The binder covers a patch of the target formed by a loop and a nearby helix. The loop offers prolines, a histidine and an acidic aspartate, while the helix presents a lysine, an arginine and a phenylalanine. The target is a pyridoxamine 5'-phosphate oxidase N-terminal domain-containing protein from Candidatus Schekmanbacteria, and the binder is a 90-residue minibinder.

Target sequence: MISNSLGTKITKEIQAKINPKDNLAFLATVDSSGIPNLTTIPFYMIKDEESLLFAIHKDNSAYRNLIKSKKVIFSIYDENDTCLHIFGRAGVVSAPSDTHPMMNIVRIDVINIKGDTSAYLSIVSGVRVKYKDDKAKRFKTAMLSELKKVANQL

Starting binder: MSIKAKLTNKDGNILRLTVEEIDDGTFLLRVKPNNGEALREDIEELVKTFGFKKVGDDYAAKSSDDLETLAARIIRFVKGILGFPEVEVS

In silico complex, binder last:
């Protein structure tokens, strides 16, 4: 099946399909040898039609990859047959974040967005997560609050 | 020079912190809990998170932050992540 281009902007229609509260996104990067890497991203937010923000641990290999090659794919699966691949260029906004000294904030500038849905299957849910304890909940809340602050300042 | 903070969690337990720059880029953290048993895991997480190593009764780390920036990050972490909402800085 051929992925359909959805253009170069995270339109309001696309933004309405994205719910970062309890969902995991996926980040694809490529290392210096051309080997792909895939990791999960729980801390992300749409900034505007041209960009999004996410937070990542500075020791994650995806972070090491993106500071060199900068080209990434950010993928979101969710209910209502939502599968989005956001191709973009990564740039570091904050290293470290104010929330946690091991977390860095990255901006993705959108190059292209592709939909990846099946003629035969509908996606009924994304990956859902629960907090392991109160510290985890406070961390998620604080990290998302910082992303919102940064989005408003850029 | 040093920055001091008193932080209190919901259970009424208190962490008293002193952050001091002792050399260019080297910082000392003094941690005085009112209840060491109750706050042991919080102290361990704090010092590990910021890369502090135990030196006698204190903790030491290197950082490229200045004193005000480092102290603010430590206080924000303890308040917001470790759950010590009542803060008094001096």
């Amino acid at each position: 099946m051929i992925s359909n281009s959805l253009g170069t902007k995270i339109t309001k229609e696309i933004q309405a399909k994205i719910n970062p509260k309890d969902n995991l996104a996926f980040l694809a990067t490529v290392d210096s040898s051309g080997i792909p890497n895939l990791t999960t991203i729980p801390f992300y937010m749409i900034k505007d039609e041209e960009s999004l923000l996410f937070a990542i641990h500075k020791d994650n290999s995806a972070y090491r990859n993106l500071i060199k090659s900068k080209k990434v794919i950010f993928s979101i699966y969710d209910e209502n047959d939502t599968c989005l691949h956001i191709f973009g260029r990564a740039g570091v906004v904050s290293a470290p974040s104010d929330t946690h000294p091991m977390m860095n904030i990255v901006r993705i500038d959108v190059i292209n967005i592709k939909g990846d849905t099946s003629a035969y299957l509908s996606i009924v849910s994304g990956v859902r997560v629960k907090y392991k304890d109160d510290k985890a909940k406070r961390f998620k809340t604080a990290m998302l609050s910082e992303l919102k602050k940064v989005a408003n300042q850029l | 020079m040093s920055i001091k903070a008193k932080l209190t969690n919901k259970d009424g337990n208190i962490l008293r912190l002193t952050v001091e720059e002792i050399d260019d880029g080297t910082f000392l953290l003094r941690v005085k809990p009112n209840n060491g048993e109750a706050l042991r895991e919080d102290i361990e997480e704090l010092v590990k998170t910021f890369g502090f190593k135990k030196v006698g009764d204190d903790y030491a780390a290197k950082s490229s932050d200045d004193l005000e920036t480092l102290a603010a990050r430590i206080i924000r972490f303890v308040k917001g992540i470790l759950g010590f909402p009542e803060v008094e800085v001096s």

Every structure and outcome here is computed, not measured in a laboratory. All substitutions are in the binder, and residues numbered 96 or higher belong to the target.

The first variant makes Phe50→Ala, Arg76→His, Ile81→Val and Gly83→Gln. Originally Phe50 rests on target Pro101, Arg76 lies against Asp98, and Gly83 grazes Arg138, while Ile81 contacts Phe139 and makes a backbone hydrogen bond to Arg138. Predicted affinity falls sharply. The binder can no longer be placed reliably, perhaps because positions 50 and 81 lose nonpolar surface.

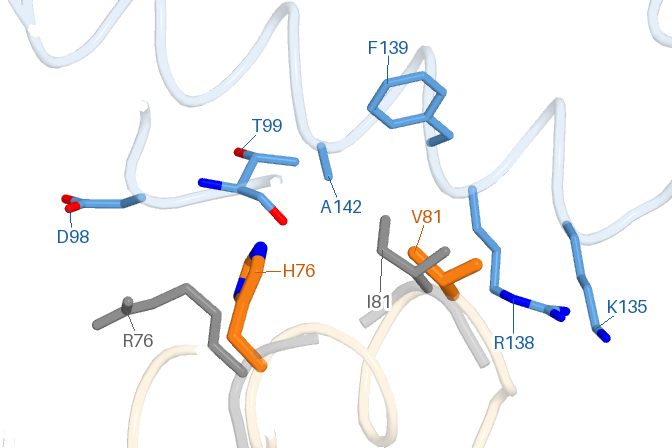
Ile81→Val and Arg76→His, overlaid on the earlier pose near target Asp98, Arg138 and Phe139, with old side chains gray, new ones orange and target residues blue. Only one of the repeated predictions is pictured each time, with dashes for its possible hydrogen bonds; the text goes by what most predictions agree on, which may be fewer bonds.

Again from the start come Glu45→Val, Phe50→Leu and Ile81→Leu. Glu45 forms a salt bridge with target Lys135, and the others meet Pro101 and Phe139. The calculation strongly disfavors this variant and finds no dependable binding position. Losing the salt bridge may matter, as may side-chain shape, since both leucines preserve hydrophobic character.

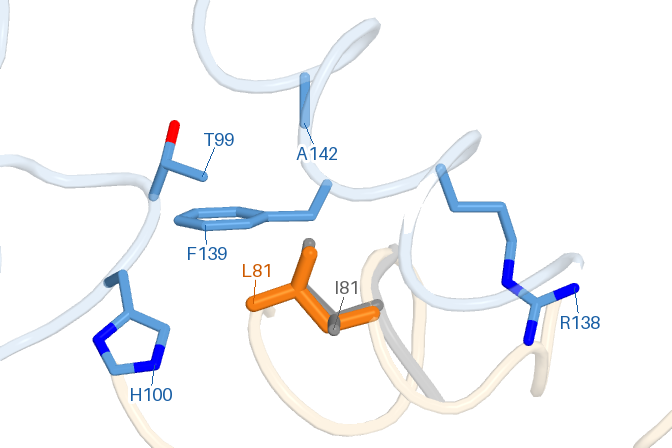
Ile81→Leu, overlaid on the earlier pose beside target Arg138 and Phe139.

Glu45→Asp, Arg73→Ala, Ile81→Lys and Leu82→Val change residues that touch target Lys135, Pro96, Phe139 and Lys135, respectively. Together they are expected to reduce affinity greatly. The complex becomes uncertain, plausibly because aspartate has a shorter reach and lysine brings positive charge to an already basic helix.

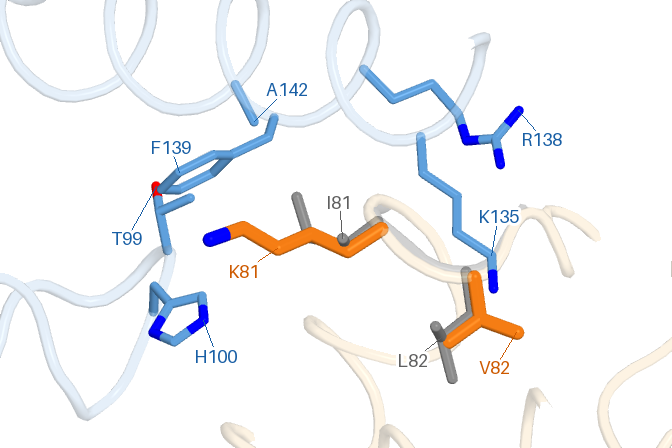
Ile81→Lys and Leu82→Val on the earlier pose, with target Lys135, Arg138 and Phe139.

The next variant combines Phe50→Trp, Ala72→Arg, Gly80→Val and Gly83→Ala. Phe50 sits on target Pro101, Ala72 has no stable partner, and both glycines only brush Arg138. Predicted affinity rises, and all four are carried forward in the best design so far.

Trp50 keeps the proline contact, Arg72 forms a salt bridge with Asp98, Val80 makes a backbone hydrogen bond to Arg138, and Ala83 nestles against that arginine. Nearby, Arg73 shifts from Pro96 to Asp98, Arg76 leaves Asp98 to hydrogen-bond with Thr99, Ile81 gains Lys135, and Phe77 loosens from His100. A broader ring may cover proline better, and replacing glycines may steady the end of the binder's second helix, but the contributions cannot be separated.

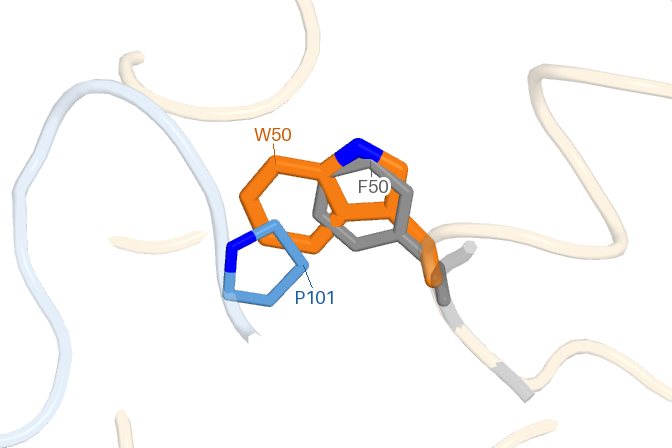
Phe50→Trp beside target Pro101.

On this background come Thr49→Val, Arg72→Glu and Glu86→Lys. Thr49 contacts target His100 and Pro101, Arg72 pairs with Asp98, and Glu86 makes no lasting contact. The variant is disfavored by the calculation. Val49 retains both partners and Phe77 regains His100, but the salt bridge from position 72 disappears. Repulsion between Glu72 and Asp98 is a likely cost.

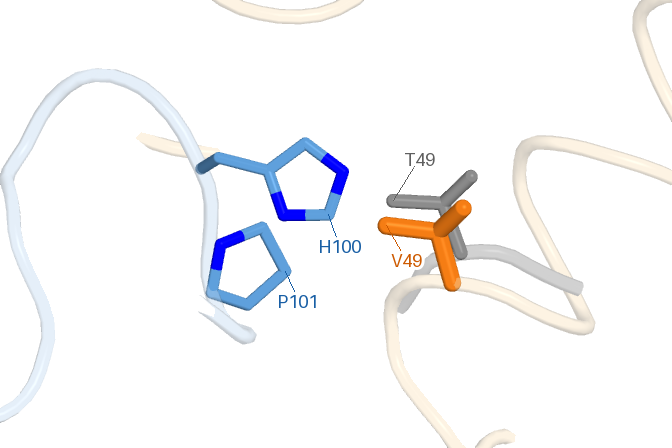
Thr49→Val with target His100 and Pro101.

Glu45→Lys, Trp50→Arg, Arg73→Leu and Phe77→Tyr alter the salt bridges to target Lys135 and Asp98, the ring on Pro101, and a light contact with Thr99 and His100. Expected affinity drops steeply. No clear binding mode remains, and Lys45 may well repel Lys135.

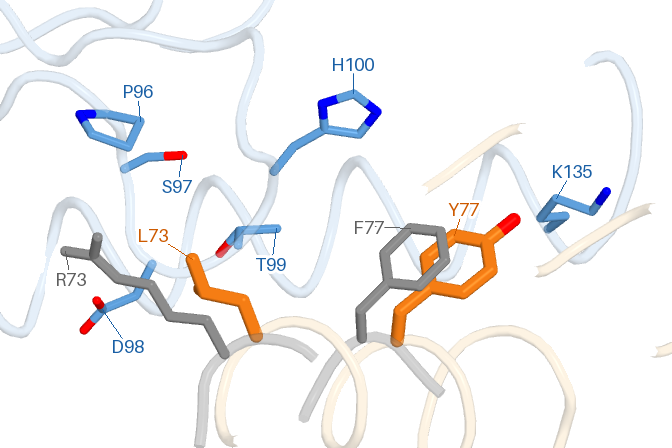
Arg73→Leu and Phe77→Tyr on the earlier pose, near target Asp98, Thr99 and His100.

Another variant makes Glu45→Val, Arg76→Gly and Phe77→Trp. Glu45 pairs with target Lys135, Arg76 bonds to Thr99, and Phe77 skims the loop. The calculation weighs heavily against it and leaves the binder's position unresolved. Valine cannot form the salt bridge, and glycine may destabilize the second helix.

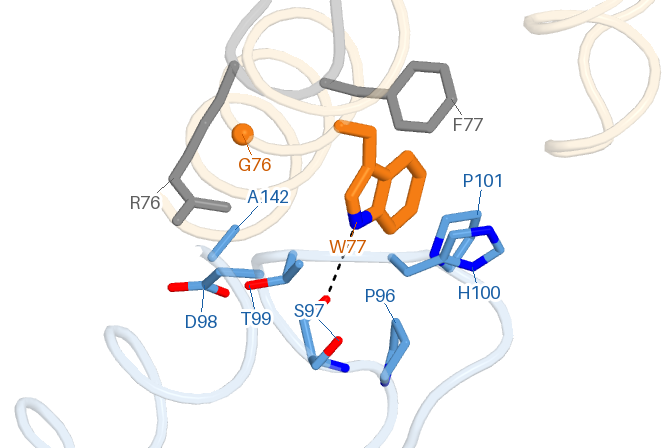
Phe77→Trp and Arg76→Gly near target Asp98, Thr99 and His100.

Gly12→Asn and Ser63→Asn, at sites without steady contacts, accompany Arg72→Pro and Val80→Asn, at sites bonded to target Asp98 and Arg138. Predicted affinity is essentially unchanged, and the variant is not kept. Both bonds are lost, as is the one from Arg76 to Thr99. The contacts do not explain this tolerance, although it suggests that these bonds are dispensable.

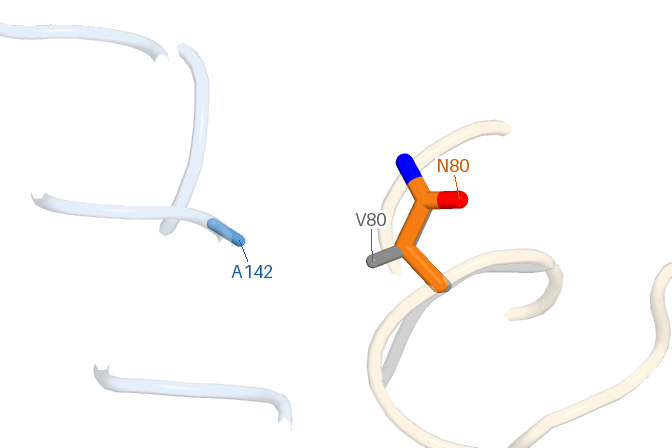
Val80→Asn near target Ala142.

Next are Glu45→Pro, Phe77→Tyr and Leu82→Lys. Glu45 bridges to target Lys135, while Phe77 and Leu82 lightly touch the loop and Arg138, respectively. A large loss of affinity is predicted, with no trustworthy arrangement of the complex. Proline removes the charge and may distort the first helix, while lysine may be unwelcome near Arg138.

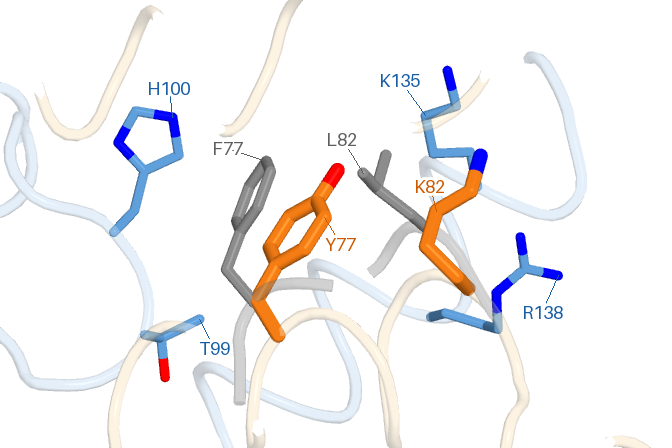
Leu82→Lys and Phe77→Tyr with target Thr99, His100, Lys135 and Arg138.

Thr49→Ile, Trp50→Leu and Arg72→His all face the target loop, where the old residues meet His100, Pro101 and Asp98. This combination is strongly disfavored by the calculation, and its contacts cannot be assigned. Since position 72 tolerates proline in an earlier variant, loss of the aromatic ring at 50 is a likelier cause than loss of that salt bridge.

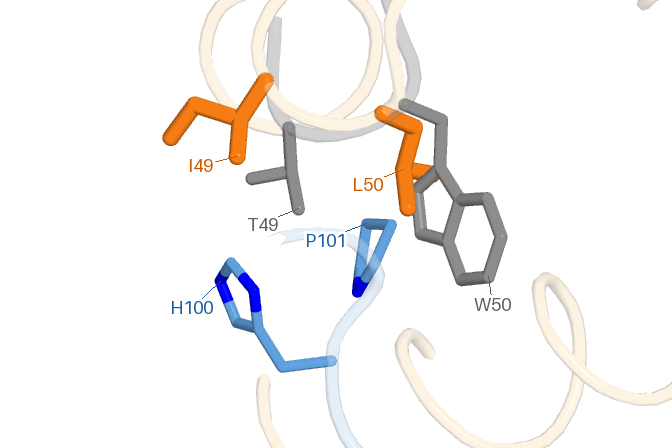
Thr49→Ile and Trp50→Leu on the earlier pose, beside target His100 and Pro101.

Trp50→Val, Arg72→His, Val80→Met and Leu82→Trp replace partners of target Pro101 and Asp98, along with residues beside Arg138. Predicted affinity plunges, and the binder finds no settled position. Valine may cover the proline poorly, and the larger side chains may crowd the target helix.

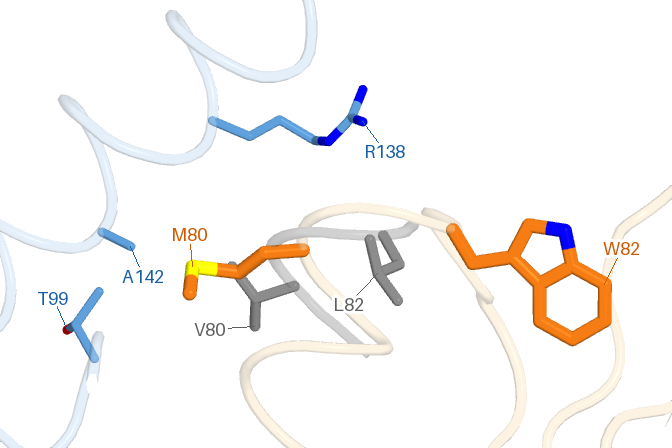
Val80→Met and Leu82→Trp on the earlier pose, near target Arg138 and Ala142.

In Trp50→Leu, Arg72→His, Arg73→His and Ala83→Asp, the outgoing tryptophan contacts target Pro101, both arginines pair with Asp98, and the alanine touches Arg138. Affinity is expected to be far lower. No reliable interface emerges, possibly because the ring is gone and the shorter, mostly neutral histidines leave Asp98 without a charged partner.

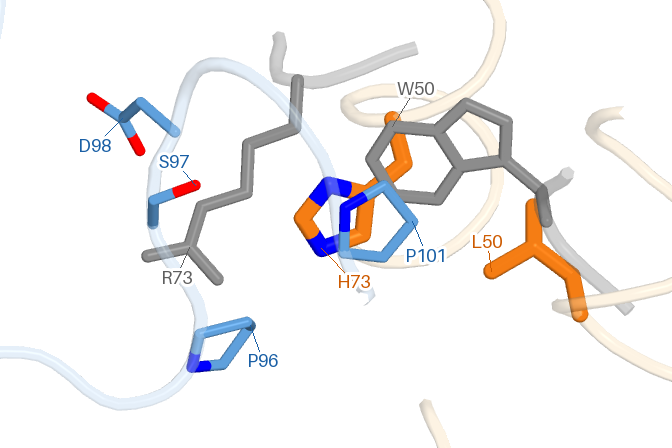
Arg73→His and Trp50→Leu with target Pro96, Asp98 and Pro101.

Thr49→Asn, Arg72→Lys and Ile81→Gln follow. The first two sites engage the target loop, while Ile81 lies against Lys135 and Phe139 and bonds to Arg138. Computed affinity falls a long way, leaving the geometry uncertain. Lysine preserves the charge at 72, so suspicion rests more on the polar amides, especially beside Phe139.

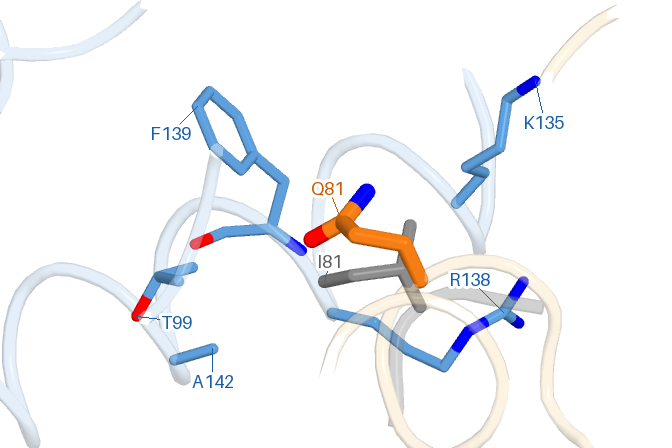
Ile81→Gln among target Lys135, Arg138 and Phe139.

The next set is Arg16→Thr, Thr49→Ile, Ile74→Met and Phe77→Tyr. Arg16 and Ile74 lack stable target contacts, Thr49 meets His100 and Pro101, and Phe77 grazes Thr99 and His100. The calculation favors this variant, which becomes the best design so far. Its contacts are unchanged and offer no clear explanation, though isoleucine may fill the space beside the loop more fully.

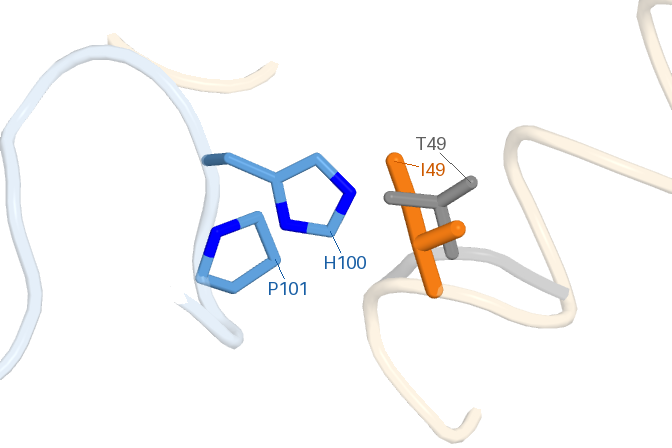
Thr49→Ile beside target His100 and Pro101.

Phe27→Tyr, Lys48→Arg and Val80→Ile are added to that design. Only Val80 consistently engages the target, through its backbone hydrogen bond to Arg138. The substitutions are expected to enhance affinity, and all are retained. Ile80 keeps the bond and the others gain no partners, so the contacts leave the gain unexplained.

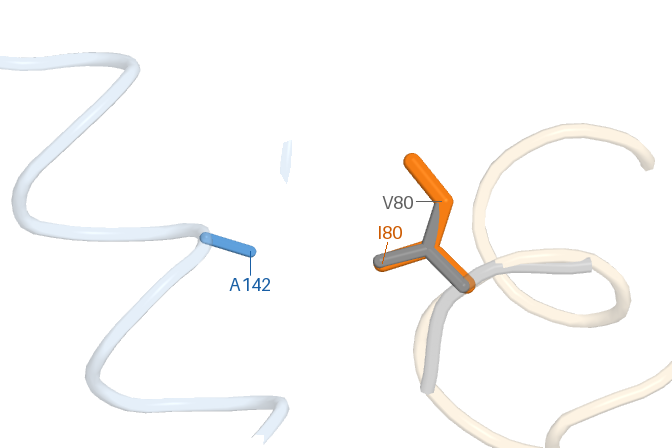
Val80→Ile near target Ala142.

Trp50→Tyr, Ile81→Asp, Leu82→Trp and Ala83→Glu change the ring on target Pro101 and the cluster facing Lys135, Arg138 and Phe139. Predicted affinity falls drastically, and no convincing complex forms. Acids might seem suited to this basic helix, but burying a carboxylate beside Phe139 probably costs more than the attraction returns.

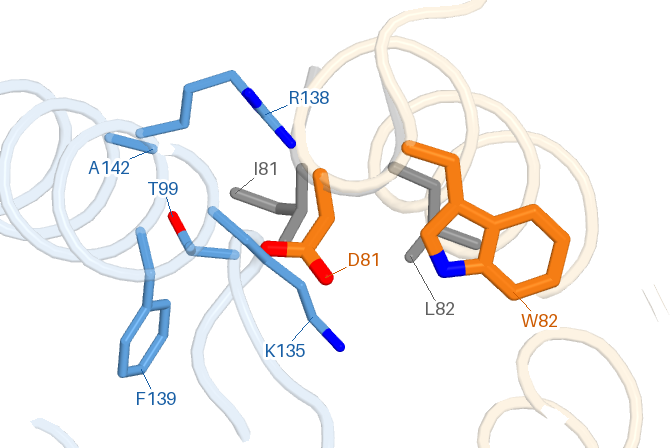
Ile81→Asp and Leu82→Trp on the earlier pose, with target Lys135, Arg138 and Phe139.

Ser2→Ala, Ser63→Asn and Arg76→Asn replace two serines without regular target partners and the arginine that bonds to Thr99. This variant is favored by the calculation and is carried forward. None of the new residues holds a steady contact, so the reason is unclear, but the Thr99 bond again appears unnecessary.

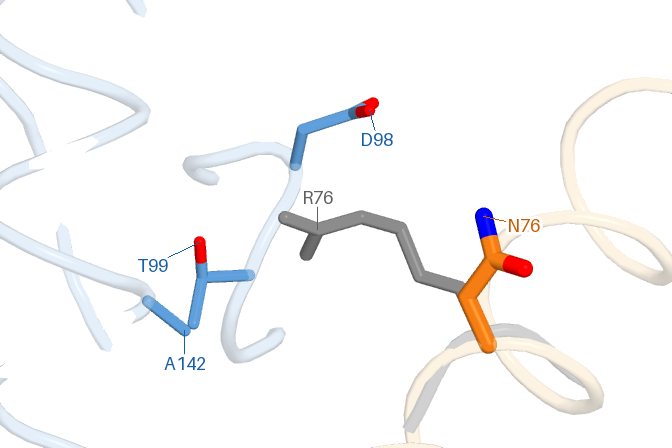
Arg76→Asn near target Asp98, Thr99 and Ala142.

Ile49→Val, Trp50→Tyr and Asn76→Asp alter the pair covering target His100 and Pro101, plus an asparagine with no stable partner. They are expected to reduce affinity. Val49 and Tyr50 keep the same contacts, and Asp76 gains none. The smaller side chains may cover the loop less well, and Asp76 may be repelled by Asp98.

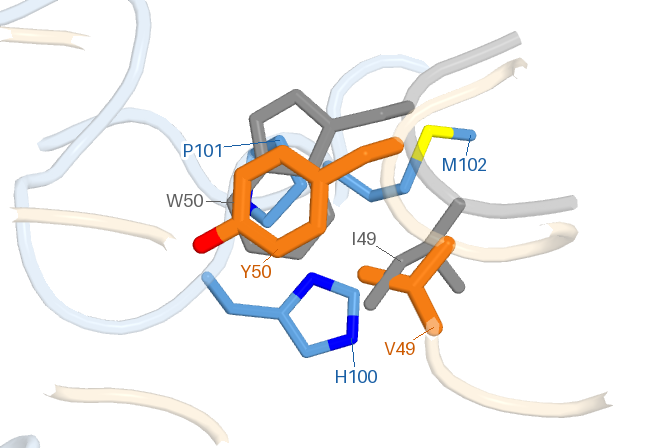
Ile49→Val and Trp50→Tyr with target His100, Pro101 and Met102.

The best design overall is therefore the one completed by Ser2→Ala, Ser63→Asn and Arg76→Asn. It also carries Thr16, Tyr27, Arg48, Ile49, Trp50, Arg72, Met74, Tyr77, Ile80 and Ala83. Its interface is modelled with confidence, and its predicted affinity is far above that of the start.

Final binder: MAIKAKLTNKDGNILTLTVEEIDDGTYLLRVKPNNGEALREDIEELVRIWGFKKVGDDYAAKNSDDLETLARRMINYVKIILAFPEVEVS

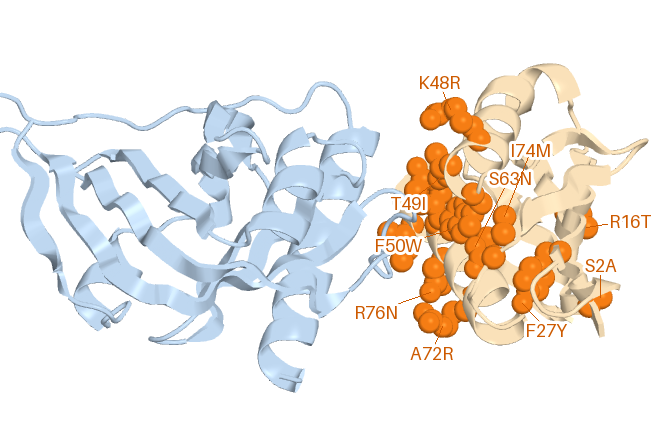
The final complex, with the target pale blue, the binder pale orange and side chains that differ from the start as orange spheres.

Because the substitutions come in groups, the preference at each position is an inference. Against the target loop, the predictions favor a large aromatic residue at binder position 50, preferably tryptophan, on Pro101, with Ile49 alongside and Tyr77 against His100. Arginines at 72 and 73 complement Asp98, although the salt bridge from 72 appears dispensable. Against the target helix, they favor Glu45 paired with Lys135, Ile81 against Lys135 and Phe139, backbone hydrogen bonds from positions 80 and 81 to Arg138, and a small alanine at 83.

Every variant that changes Glu45, Arg73, Ile81 or Leu82 is strongly disfavored, so these are the residues to preserve. The predictions also argue against a nonaromatic residue at 50, acidic groups near target Asp98, and polar or charged replacements at 81 to 83.